The target was elongation factor Ts from Eubacteriales, possibly a single domain of it.

Target sequence: MLATHMGGKIGVLVDVETDVVNDAVKEMAKNVAMQIAALKPQYTSDSEVSAEYIEYEKEILMAQIQNDPKESQKPAKVIEGMITGRIKKELKEICLLDQTYVKAEDGKQSVAKYVERVAKENGAKITVKGFVRYETGDGIEKKEENFAEEVAKQMEN

Starting minibinder: SPPLKKLIVVALELDPEQATPAGMRRIIAATTREIQRMDSRLQLEEVQFDPGRRVLLPFEVRN

All structures and binding outcomes below are computed predictions, not experimental measurements.

The first design made the change K6S in the binder's first strand, where Lys6 formed a salt bridge with target Asp15. The result was a large predicted loss. No reliable binding pose emerged, probably because a short, neutral serine could not replace the charge pair.

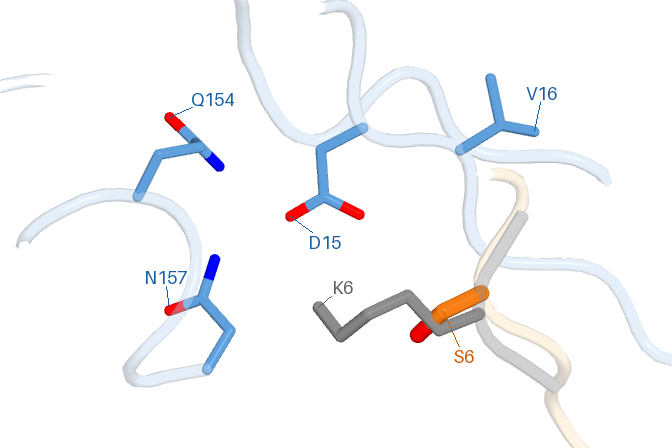
K6S overlaid on the earlier pose near target Asp15 and Gln154, with the old side chain gray, the new one orange and target residues blue. Each close-up shows one of several predicted models, with close polar atoms joined by dashes; the text counts only contacts that most of the models share.

E60N changed a third-strand glutamate that lay against target Val21 and paired with target Lys26. Predicted binding was essentially unchanged, and the starting design remained the baseline. Asn60 kept the Val21 contact, while binder Glu45 took up a salt bridge with Lys26 and may have compensated.

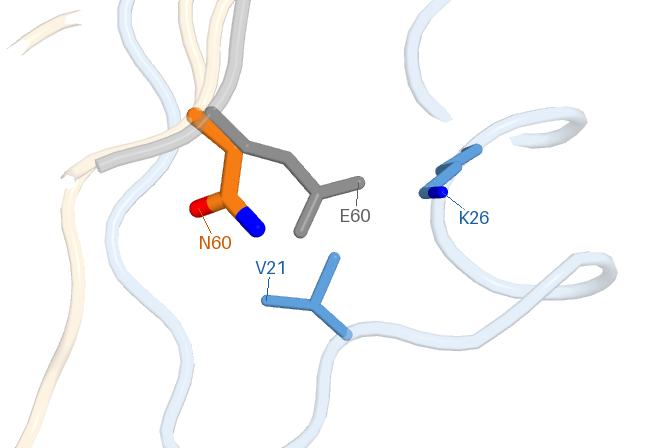
E60N with target Val21 and Lys26.

In the binder's helix, I35A shortened an isoleucine that rested on target Met155. A large predicted loss followed. The complex could not be modelled with confidence, suggesting that this nonpolar contact, or the helix packing behind it, needed more bulk than alanine offered.

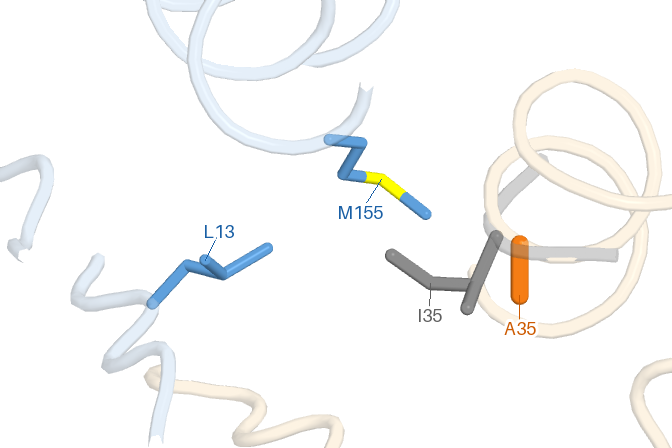
I35A overlaid on the earlier pose, with target Leu13 and Met155.

I8M replaced a first-strand isoleucine in contact with target Leu13 and Asp15. This brought a large predicted loss. Binder Met8 kept those neighbors and also reached target Met155, so the contacts did not explain the result. A β-branched side chain may simply have supported the strand better.

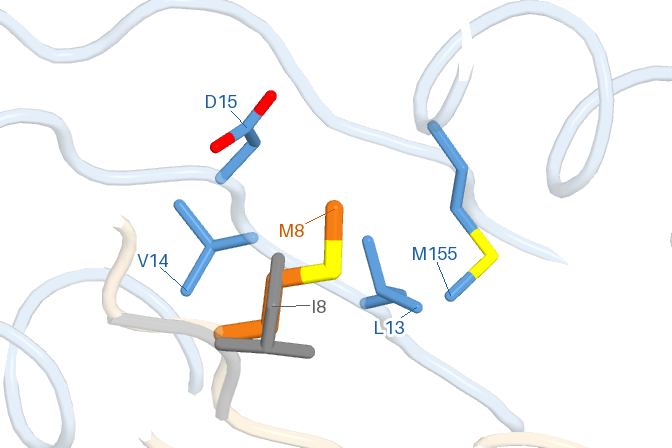
I8M with target Leu13, Asp15 and Met155.

E45D shortened a binder loop residue that only grazed target Lys26. The design gave a predicted gain and became the baseline. Asp45 formed a salt bridge with that helical lysine, perhaps because the shorter side chain held its carboxylate in a better position.

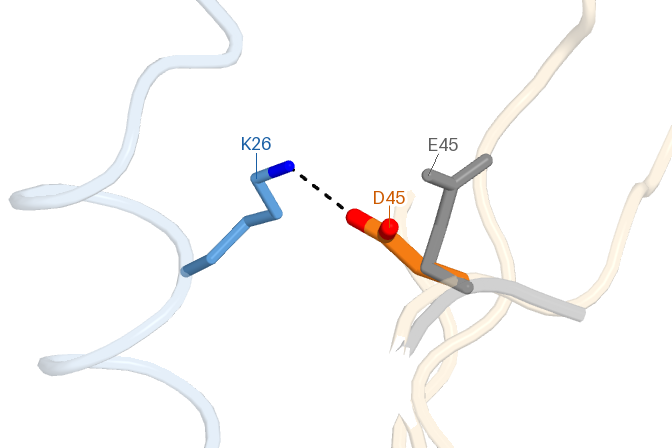
E45D with target Lys26.

V9A trimmed a first-strand valine that hydrogen-bonded to the backbone of target Val14 and nestled among Val14, Ala29, Lys30 and Ala33. The predicted loss was large. Alanine kept the backbone bond but packed only against Ala29, and binder Pro58 lost touch with Lys30. The space between the target's strand and helix was probably left underfilled.

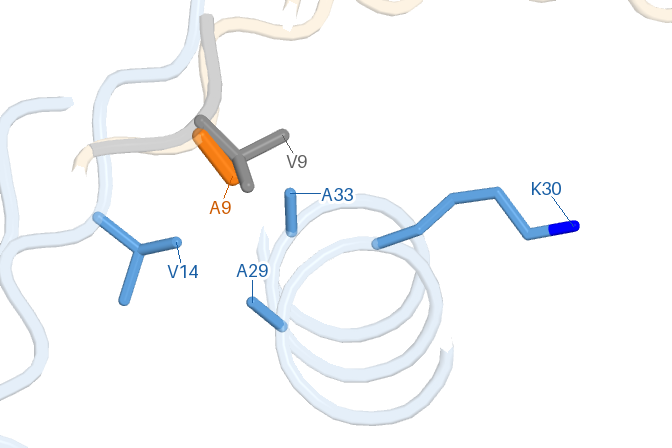
V9A with target Val14, Ala29, Lys30 and Ala33.

At the end of the same strand, E13I replaced a glutamate that made backbone hydrogen bonds with target Lys9 and Ile10 and leaned on Ile10. It produced a large predicted loss. Isoleucine touched target Ala37, but the Lys9 bond disappeared, the pose shifted and binder Leu7 left target Val25 and Ala29. New contacts between the binder's helix and target Tyr134 apparently could not offset the disturbed strand pairing.

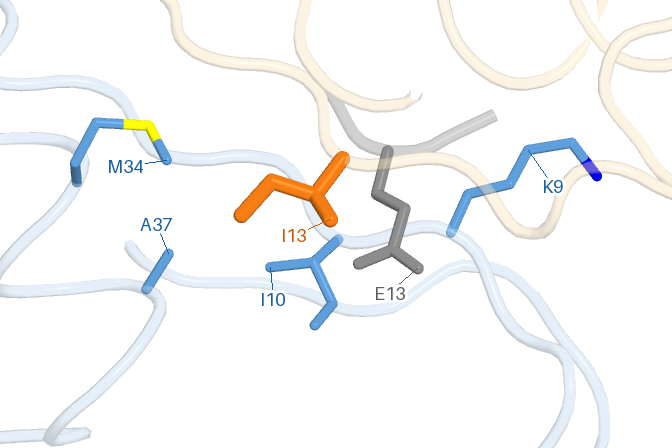
E13I with target Lys9, Ile10 and Ala37.

P3R altered a loop proline near the binder's N-terminus that brushed target Thr18 and Asp19. The prediction hardly moved, and the change was not kept. Arginine remained just as peripheral, forming no salt bridge with Asp19, and binder Pro2 lost its contact with that residue.

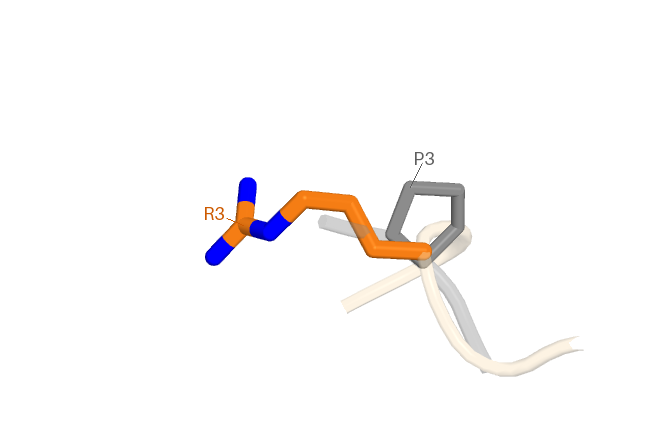
P3R, with no target residue close enough to be drawn.

K6R/E13V changed both the binder lysine paired with target Asp15 and the glutamate bonded to target Lys9 and Ile10. Together they caused a large predicted loss. Arg6 preserved the salt bridge, but Val13 lost the Lys9 bond, and in the shifted pose binder Leu7 and Val9 gave up packing contacts. The resemblance to E13I pointed to position 13, although neither change was isolated here.

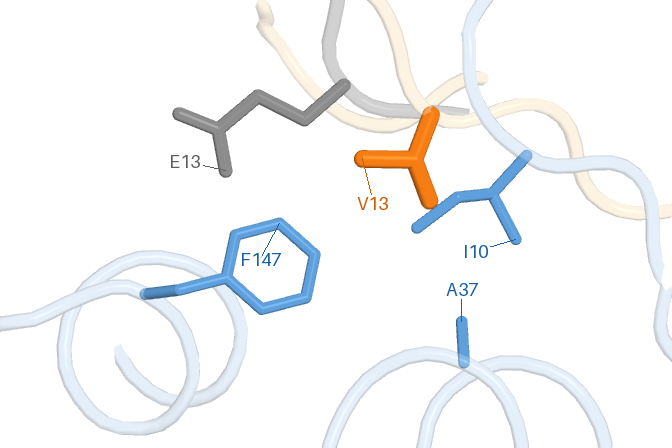
E13V with target Ile10, Ala37 and Phe147, the old binder overlaid on the new pose.

V10W enlarged a first-strand valine that sat against target Leu13. A large loss was predicted. The design had no dependable pose, plausibly because the indole ring was too bulky to fit beside the paired strands.

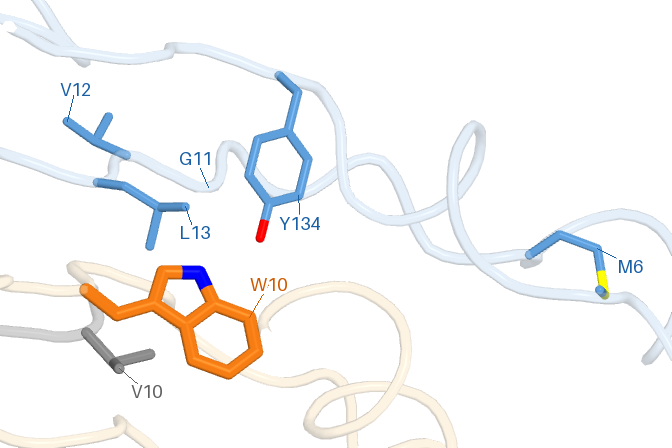
V10W with target Met6, Leu13 and Tyr134.

K5H replaced a first-strand lysine that bonded to the backbone of target Thr18 and touched target Val21. Predicted binding stayed level, so the baseline stood. Histidine kept these interactions and added contact with target Asp19, consistent with a position that relied mainly on its backbone.

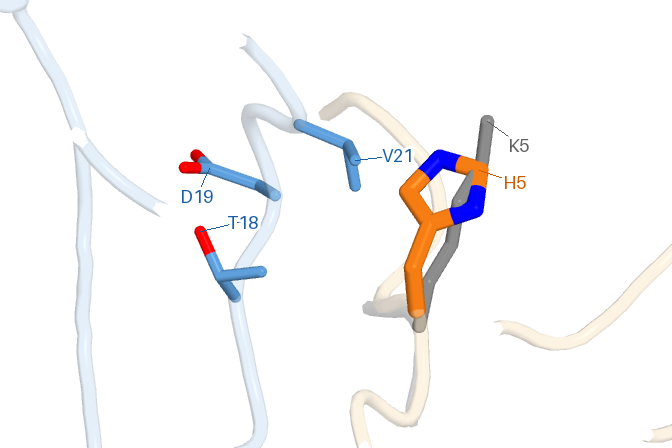
K5H with target Thr18, Asp19 and Val21.

K5R/K6R exchanged that same lysine and its neighbor, the partner of target Asp15, for arginines. The pair yielded a predicted gain and was carried forward. Arg5 reproduced the old contacts. Arg6 kept the salt bridge, hydrogen-bonded to the backbone of target Gln154 and Met155, and packed against Met155. Its guanidinium group, able to serve several acceptors at once, offered a likely explanation, though neither change was tested alone.

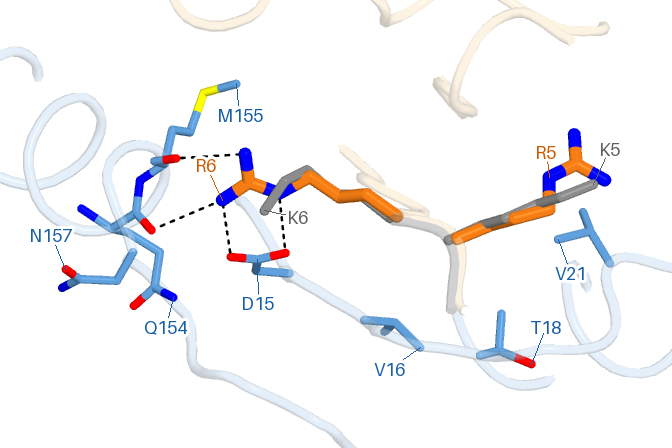
K5R/K6R with target Asp15, Thr18, Val21, Gln154 and Met155.

L14Y changed a binder loop leucine at the fringe of target Met6, Gly7 and Gly8. The outcome was neutral in the prediction, and leucine was retained. Tyrosine found no stable partner on the target, although binder Glu13 now touched target Lys9.

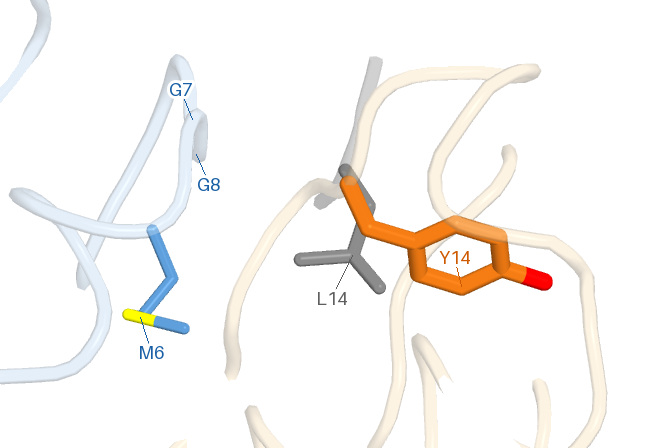
L14Y with target Met6, Gly7 and Gly8.

R6M removed the binder arginine linking target Asp15 to Gln154 and Met155. This led to a large predicted loss. No convincing pose remained, suggesting that a long side chain was insufficient without charge or hydrogen-bond donors.

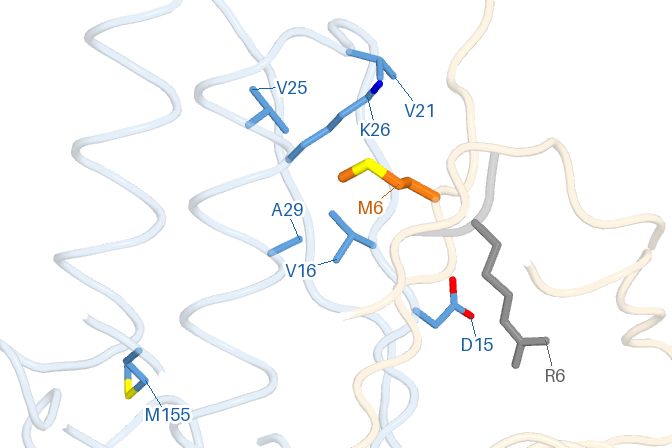
R6M with target Asp15, Val16 and Met155.

R6W/D15S replaced that arginine along with the binder's own Asp15, a loop residue bonded to the backbone of target Gly7. The combination showed a large predicted loss. Its placement on the target was uncertain. Losing the positive charge at position 6 could have sufficed, but the effect of serine could not be separated.

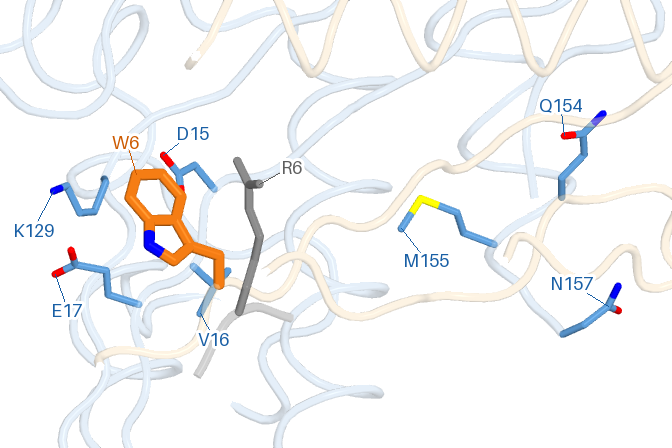
R6W with target Asp15, Gln154 and Met155.

L14F returned to the binder leucine skirting target Met6, Gly7 and Gly8. A predicted loss resulted. Phenylalanine settled against Met6 and Gly7, so the added contact was no advantage. The contacts did not explain why it fared worse than tyrosine had.

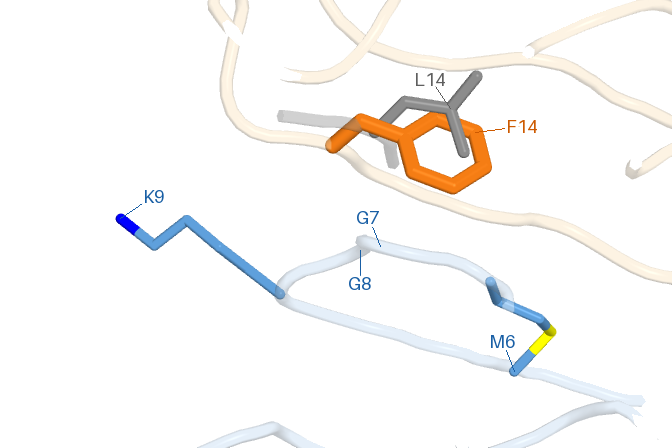
L14F with target Met6, Gly7 and Gly8.

A11Q lengthened a first-strand alanine held by a backbone hydrogen bond to target Val12. It delivered a predicted gain and entered the baseline. Glutamine kept the bond and reached target Ala33. Binder Asp50 formed a salt bridge with target Lys30 as binder Val9 and Gln48 lost contact with it, and binder Leu7 traded target Ala29 for Val16. The benefit may have come from both the longer reach and this rearrangement.

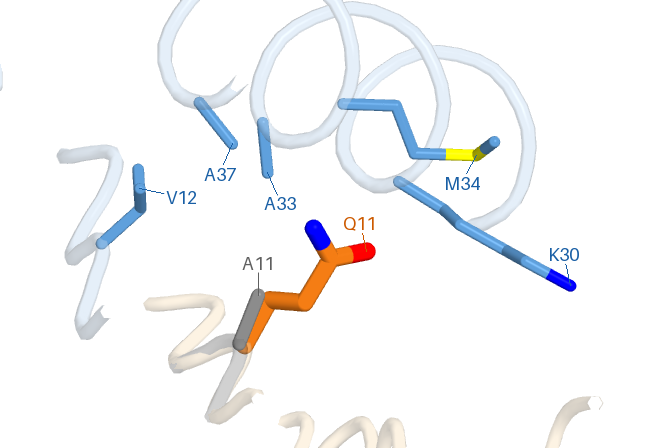
A11Q with target Val12, Lys30 and Ala33.

R33K changed a residue in the binder's helix that had no lasting contact with the target. No appreciable difference was predicted, and the change was dropped. Lysine also stayed clear of the target, as expected for a conservative swap outside the interface, while binder Thr31 picked up contact with target Met6.

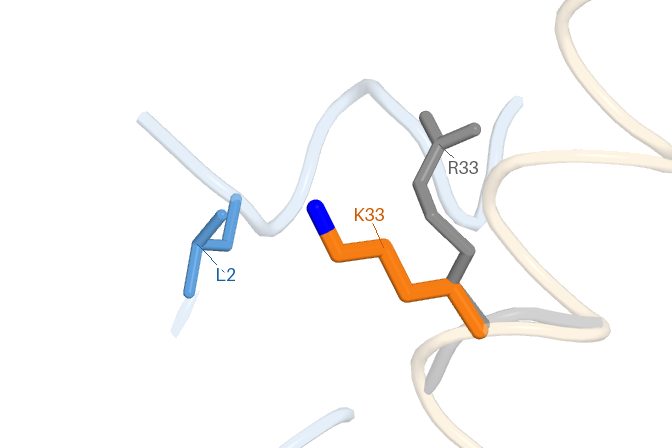
R33K with target Leu2.

R6V put valine in place of the binder arginine engaging target Asp15, Gln154 and Met155. The design suffered a large predicted loss. As with the other uncharged residues at this position, no trustworthy pose was found, most likely because the salt bridge was gone.

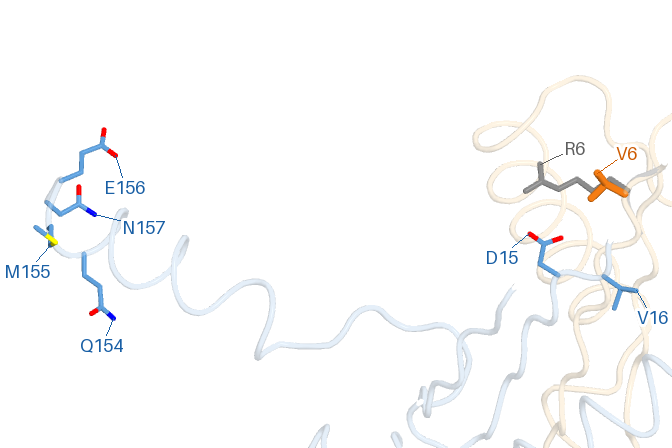
R6V with target Asp15, Gln154 and Met155.

The best design overall was K5R/K6R/A11Q/E45D, which had a confidently modelled interface and a large predicted gain over the start.

Final sequence: SPPLRRLIVVQLELDPEQATPAGMRRIIAATTREIQRMDSRLQLDEVQFDPGRRVLLPFEVRN

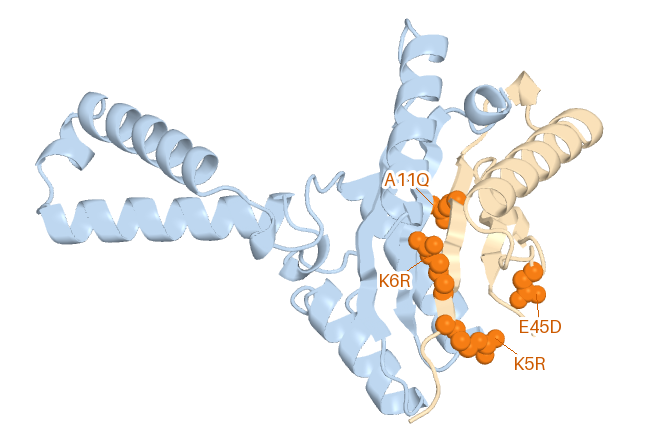
The final complex, with the target pale blue, the binder pale orange and the side chains that differ from the start as orange spheres.

Taken together, the predictions favored a binder whose residues 5 to 13 paired, backbone to backbone, with the target strand from Lys9 to Thr18. Binder position 6 needed a positive charge opposite target Asp15, with arginine also reaching the backbone of Gln154 and Met155. Binder Ile8, Val9 and Val10 supplied compact, branched nonpolar side chains against that strand and the adjacent helix, and Gln11 extended to target Ala33. From the binder's helix, Ile35 and Met38 covered the patch around target Met155, while binder Asp45 and Asp50 met target Lys26 and Lys30 with opposite charges.

The predictions disfavored uncharged residues at binder position 6, methionine at 8, alanine at 9 or 35, tryptophan at 10, branched nonpolar replacements for Glu13, and phenylalanine at 14. Positions 3, 5, 33 and 60 tolerated the changes tried. Extra contacts alone did not ensure a predicted gain, and the favored changes added interactions while leaving the strand pairing intact.